A tyrosine on a strand of the target, a flavin reductase-like FMN-binding protein from Caballeronia, lay where a loop and a helix of a 70-residue minibinder came together. All structures and binding effects described here were computed with a model, not measured.

The target sequence was: MTIQEQQFAEAFRSGMRKLVSGVSLITSTDGTQRVGLIATAVNSVSVAPPTLLICVNQQASAHDVIRNSGIAAINILRSADREIADSFSDSSRRDERFMKGDWRTLATRAPILETSLVAFDCKVARSLEHHSHTIFLLEAIDVWTTEKSCEALIYANKEYRAMDLRTTAL

The starting binder, the first reference, was: MAFEGAFGNEEEAEQAAQSALEILEELERDPGTPPELLRALVRMIQQMYAFYGLDFDFDFAEVIERLRDS

Predicted complex (target, then binder):
């Protein structure tokens, strides 16, 4: 790769980091421990049945818990949840992850963060494993939403940021 | 700061995109696969390429063209 090609590739990567992504916290439990990981690539597959799609590294501590328990919640985060998100992004802070925040359950045992903009309570409908990653198809069987949400947690330019959902259009 | 999951380094993101592409290609060959699942996988892979600034994969472009024809 030439120097000019390297410079262009670096400029392209720097530009792509400016794309805005919503931040989700994926949670699960095996009945004895609660686990979670941060994700940005959560996609809807269908509305009937309501199905979502996540991709999880097989080495992530949450992977086997999700696969074996067959449940997961997808918690769409507010900006106020940033400290909680940080704890799930750092493997050295595993023991403190569920000590902050208010947690509940809905139809499954999967942990639901009460401050979430919206949380989908899901069963694993299908697992598609390949090499280093597993794609889980999650059927949402219950939903939690807050009446008072005002700021989404977003990720862009290697930083957490906030987006005010009450702001009028530009 | 160290991340787990979707915020991993570029190498992990490339592995995730490659695994997802291979799953997509396998499902494409299965006539029982719902088209909406194929489309959702395409969207997820596109998001991975965009979010992490990954180089566009030629094989992925061919899959997109085939799905447009179906």
């Amino acid at each position: 790769m030439t120097i000019q090609e390297q410079q262009f590739a670096e400029a392209f990567r720097s530009g792509m980091r400016k794309l805005v992504s919503g931040v989700s916290l994926i949670t699960s439990t095996d009945g004895t421990q609660r686990v979670g990981l941060i994700a940005t690539a959560v996609n809807s597959v269908s509305v009937a049945p309501p199905t979502l799609l996540i991709c999880v590294n097989q080495q992530a501590s949450a992977h086997d818990v999700i696969r074996n328990s067959g449940i997961a919640a997808i918690n769409i985060l507010r900006s106020a949840d940033r400290e909680i998100a940080d704890s799930f992004s750092d493997s050295s802070r595993r023991d403190e992850r569920f000590m902050k925040g208010d947690w509940r359950t809905l139809a499954t045992r999967a942990p639901i963060l009460e401050t979430s903009l919206v949380a989908f309570d899901c069963k694993v409908a299908r697992s598609l494993e390949h090499h280093s990653h597993t794609i889980f198809l999650l059927e949402a069987i219950d939903v939690w939403t807050t009446e008072k949400s005002c700021e989404a947690l977003i990720y862009a330019n290697k930083e957490y940021r906030a987006m005010d959902l009450r702001t009028t259009a530009l | 700061m160290a991340f787990e999951g979707a915020f991993g380094n570029e190498e992990e993101a490339e592995q995730a995109a490659q695994s997802a592409l291979e799953i997509l290609e396998e499902l494409e060959r299965d006539p029982g696969t719902p088209p909406e699942l194929l489309r959702a996988l395409v969207r997820m892979i596109q998001q991975m390429y965009a979010f992490y600034g990954l180089d566009f994969d030629f094989d992925f472009a061919e899959v997109i063209e085939r799905l447009r024809d179906s």

Each round was built on the reference, the best design so far, and compared with it. Round 1 made E22->F, A40->G and R43->T. Binder E22 had hydrogen-bonded to target H130 and H131, A40 had rested on V45, and R43 had bonded to the S44 backbone. Predicted affinity hardly moved, and the reference stayed. F22 still lay against H130, while G40 and T43 only grazed the target, suggesting that the lost bonds were dispensable.

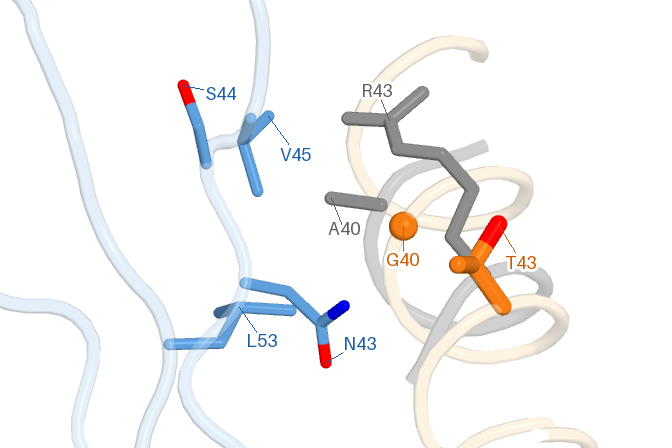
A40->G and R43->T, with old side chains in gray, new in orange, and target N43, S44, V45 and L53 in blue. Dashes in these pictures mark polar contacts in a single prediction; the text goes by what most predictions agree on, which may be fewer bonds.

Round 2 combined A6->D, at a loop position without a steady partner, with Q15->E, in the first helix at the fringe of target S132 and H133. The pair was predicted to be harmless but was not kept. Both new side chains remained peripheral, which probably explained the indifference.

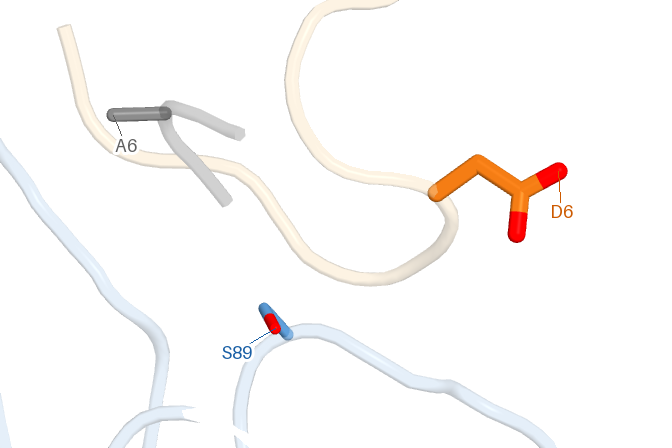
A6->D beside target S89, with the old binder laid onto the new pose.

Round 3 introduced F7->L, L41->I and F51->L. In the binder's N-terminal loop, F7 had sat among target I38, T40, Y155 and Y160; in its second helix, L41 had met L53 and I135, and F51 had met S21 and Y155. The design was predicted to bind better and became the reference. L7 kept the same neighbors, I41 retained I135, and L51 retained S21, while binder E10 gained a salt bridge to target K158. Less bulk may have eased the fit, though no single change could be credited.

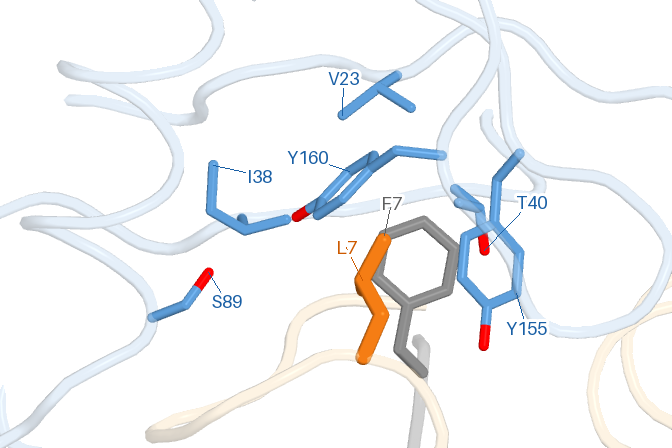
F7->L among target I38, T40, Y155 and Y160.

In round 4, E12->K replaced a first-helix glutamate hydrogen-bonded to target N57, and D55->A a loop aspartate that brushed target R13. Predicted affinity decreased sharply. Neither new residue held a contact, and binder Y52 left target Y155. Losing the N57 bond, or acidic charge near R13, could have been responsible.

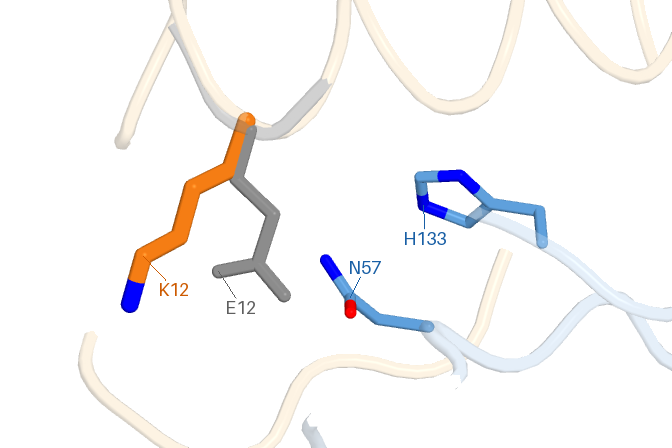
E12->K near target N57 and H133.

Round 5 paired L7->E, in the pocket around target Y155 and Y160, with L54->N, in the loop skirting target R13. The result was a poorer predicted binder. E7 left the pocket for a faint contact with S89, N54 had no partner, and binder Y52 lost its hold on T40 and Y155. A carboxylate was presumably too costly to bury in so nonpolar a site.

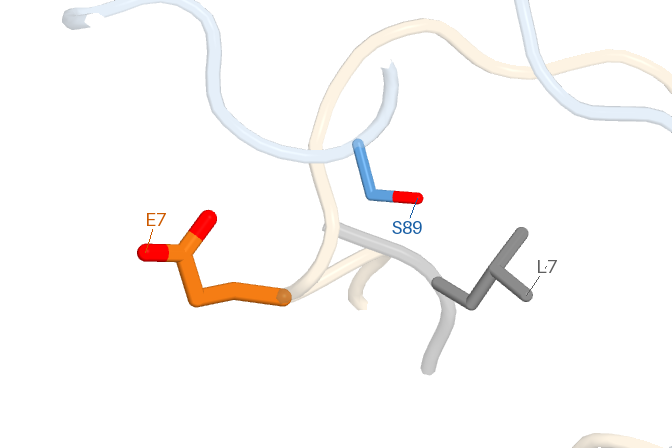
L7->E near target S89, with the old binder superposed on the new pose.

Round 6 tried E22->R and L51->E, whose original residues had touched target H130 and S21, respectively. The design was about equally likely to bind, by the model, and was set aside. R22 stayed against H130, and E51 hydrogen-bonded to S21 and T40 while contacting Y155. Those two hydroxyls may have compensated for the new charge.

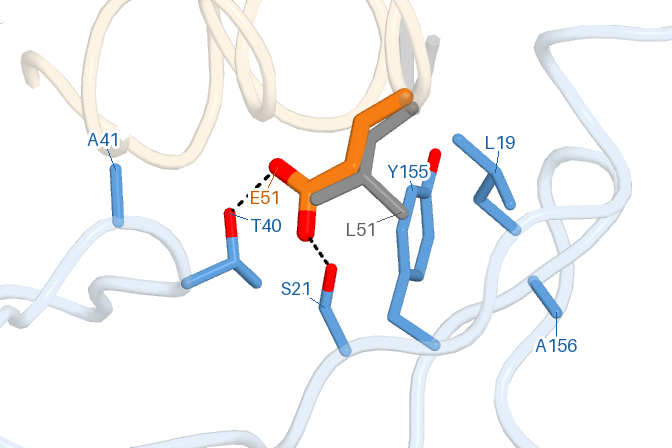
L51->E with target S21, T40 and Y155.

Round 7 altered the second helix through A40->M and Y52->D. A40 had nestled against target V45 and L53, while Y52 had bonded to T40 and leaned on Y155. Together they were predicted to be very harmful. M40 reached S44, T51 and L53, D52 held nothing, and binder L37 slipped off V45. Crowding by methionine and loss of the aromatic ring were both plausible causes.

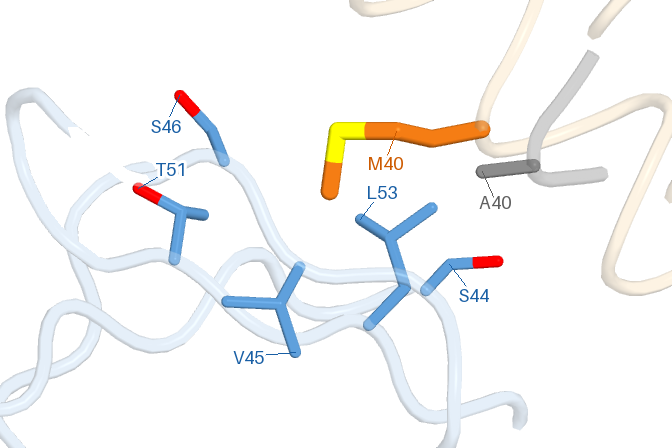
A40->M against target S44, V45, T51 and L53.

Round 8 made E12->I and A16->I in the first helix, where E12 had bonded to target N57 and A16 had faced H133. This design was far less likely to bind, by the model, which could not place it reliably on the target. No new contacts could therefore be read, although a lost hydrogen bond or a branched side chain in a tight space might have been the cause.

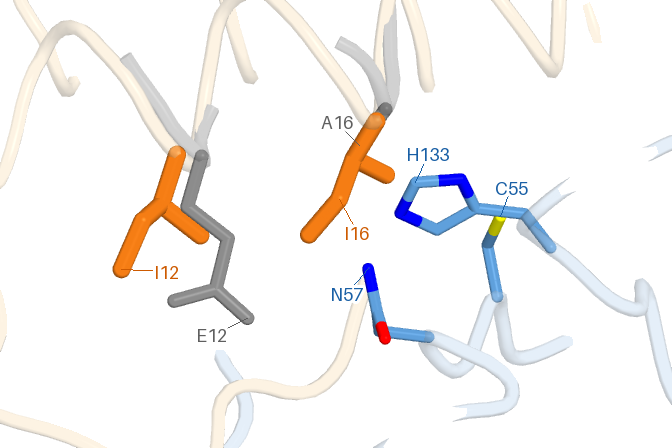
E12->I and A16->I with target C55, N57 and H133.

In round 9, L27->E changed a first-helix residue lying on target L128, and F56->K a loop residue with no lasting contact. Predicted affinity was essentially unchanged, so the reference stood. E27 kept L128 and added a salt bridge to R126, while K56 brushed target F12. Exposed salt bridges often barely repay the cost of shedding water, as may have happened here.

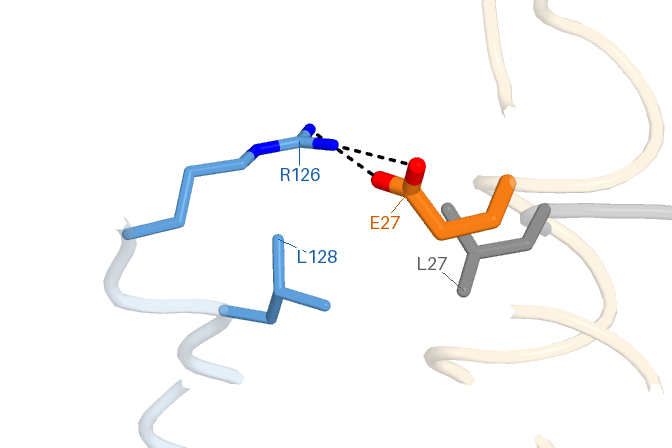
L27->E beside target R126 and L128.

Round 10 returned to E22->R, at the contact with target H130, now with F58->E in the third helix, which had no steady target partner at that position. Predicted affinity increased, and both changes entered the reference. R22 lay on H130 without the former hydrogen bond, E58 remained unengaged, and binder I23 gained contact with target E129. These small differences did not clearly explain the gain.

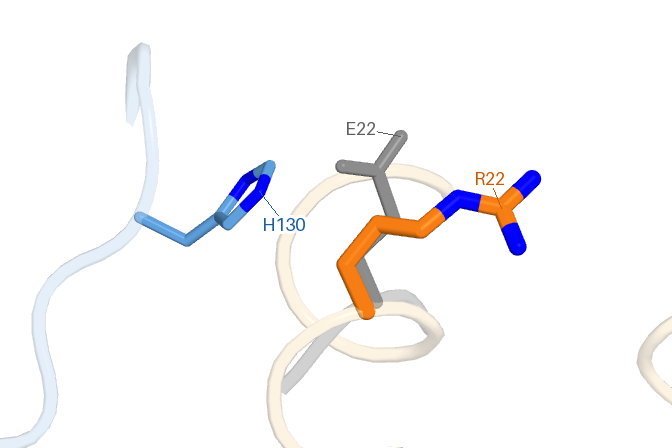
E22->R against target H130.

Round 11 comprised L7->Y in the tyrosine-lined pocket, A50->D beside target M16, and L51->F beside target S21. The design was predicted to bind worse. D50 touched M16 and L19, and F51 touched T40 and Y155, but Y7 left the pocket and its loop lost backbone bonds to target S89 and Y155. Since phenylalanine had fitted there, the added hydroxyl may have been unwelcome.

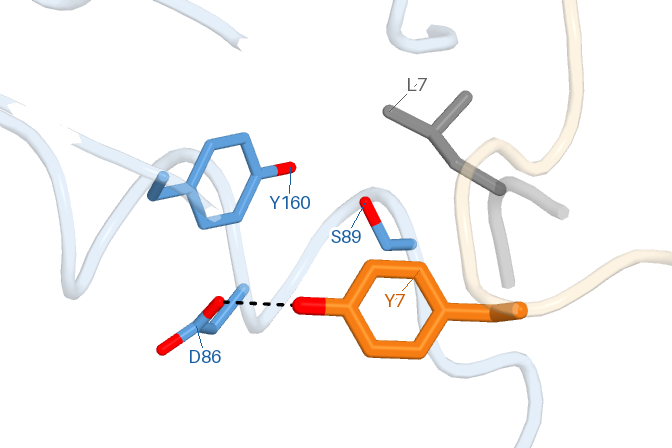
L7->Y with target D86, S89 and Y160, the old binder overlaid on the new pose.

Round 12 made E4->A and R43->N. Loop residue E4 had formed a salt bridge with target R94, bonded to the S61 backbone and touched A60; R43 had only skimmed N43 and S44. The pair was predicted to be harmful. A4 shifted to target L37, A39 and C55, neighboring loop residues changed partners, and position 43 stayed marginal. The glutamate had probably helped hold the loop in register.

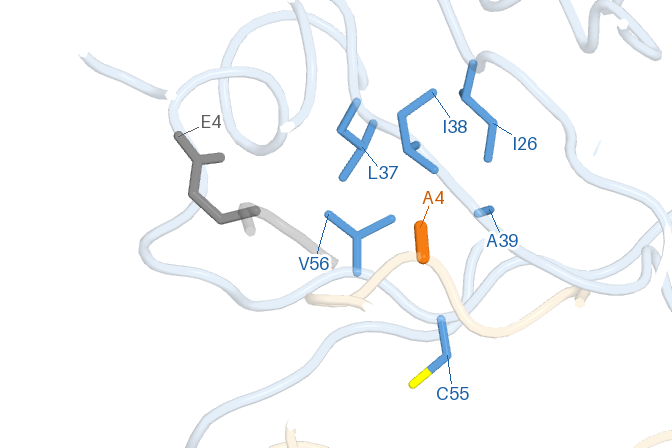
E4->A near target L37, A39 and C55, with the old binder laid onto the new pose.

In round 13, L7->I put an isomer into the pocket at target V23, I38, T40, Y155 and Y160, and L54->P altered the loop near target R13. Predicted affinity decreased. I7 stayed in the pocket but lost V23 and I38, and P54 made no steady contact. Branching nearer the backbone may have fitted less well, though proline could also have strained its own loop.

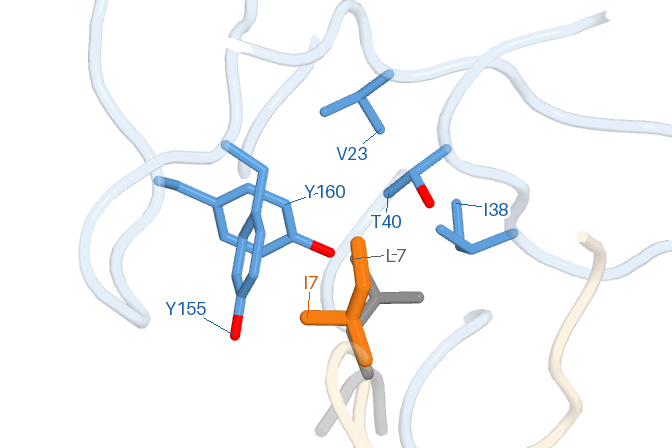
L7->I among target V23, I38, T40, Y155 and Y160.

Round 14 combined E4->R at the salt bridge to target R94, L7->S in the pocket, and A16->G opposite target H133. This was a poorer predicted binder. R4 and S7 both lost their partners, and G16 made only glancing contacts. Repulsion from R94, an emptied pocket and a more flexible helix could each have contributed.

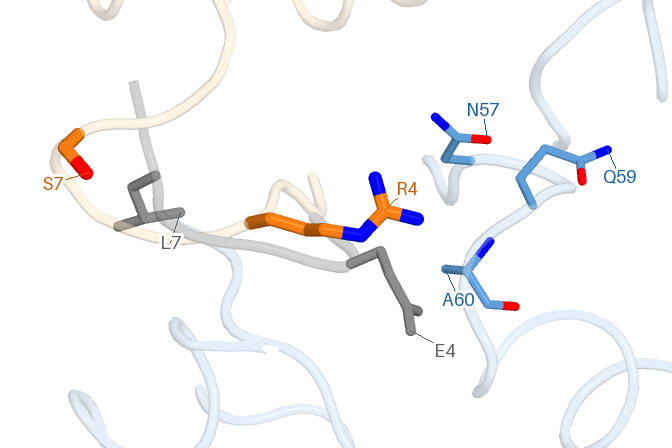
E4->R and L7->S with target N57, Q59 and A60, the old binder superposed on the new pose.

Round 15 introduced L7->W in the same pocket, A16->L against target H133, and L51->K against target S21. The design was predicted to bind much worse. L16 reached C55 and H133, and K51 bonded to T40, but W7 merely grazed I38 and the E10 salt bridge to target K158 disappeared. The indole was probably too large for the pocket.

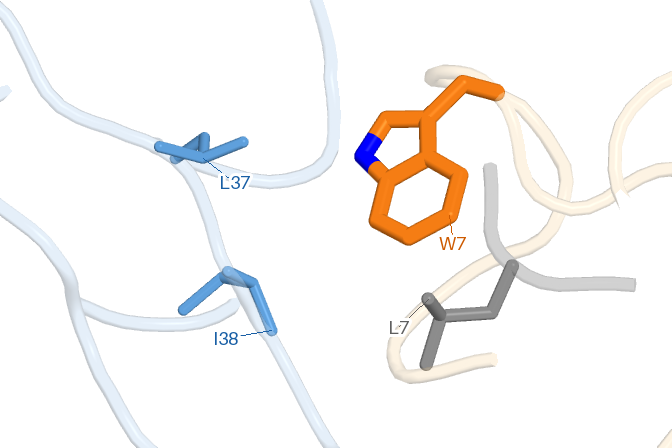
L7->W near target L37 and I38, with the old binder overlaid on the new pose.

Round 16 made E26->R in the first helix and F56->P in the loop after the second, neither residue having had a steady target contact. The pair was predicted to be helpful and was kept. R26 hydrogen-bonded to the backbone of target E129, binder S19 settled against H130, and P56 stayed free. The new bond may have secured the helix, or proline may have stiffened the loop.

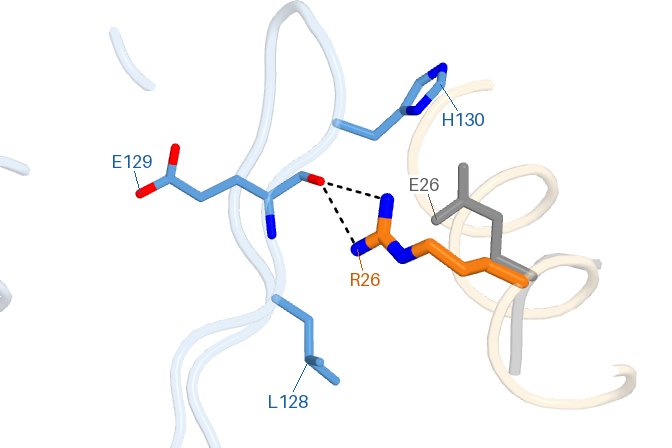
E26->R beside target L128, E129 and H130.

This design was the best overall and was predicted to bind far better than the start. It carried F7->L, E22->R, E26->R, L41->I, F51->L, F56->P and F58->E.

Its sequence was: MAFEGALGNEEEAEQAAQSALRILERLERDPGTPPELLRAIVRMIQQMYALYGLDPDEDFAEVIERLRDS

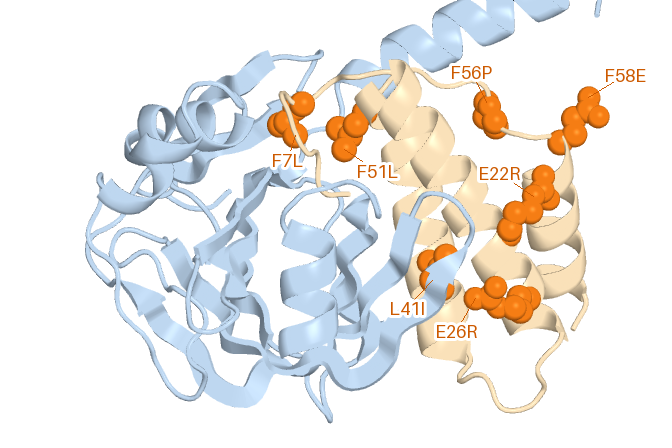
The final complex, with the target in pale blue, the binder in pale orange and the changed side chains as orange spheres.

Overall, the predictions favored a binder loop anchored by leucine at position 7, among target I38, T40, Y155 and Y160, and by glutamate at position 4, facing target R94. Along the helices they favored nonpolar I23, L37, I41 and M44 over the target's strands, small residues at 16 and 40, E12 bonded to target N57, and Y52 against target T40 and Y155. Arginines at 22 and 26 suited the strand bearing target E129 and H130, and position 51 accepted leucine or glutamate. Because changes always came in groups, these assignments remained inferences. The predictions argued against charged, small polar, beta-branched or bulky aromatic residues at 7, added bulk at 16 or 40, and removal of binder E4, E12 or Y52.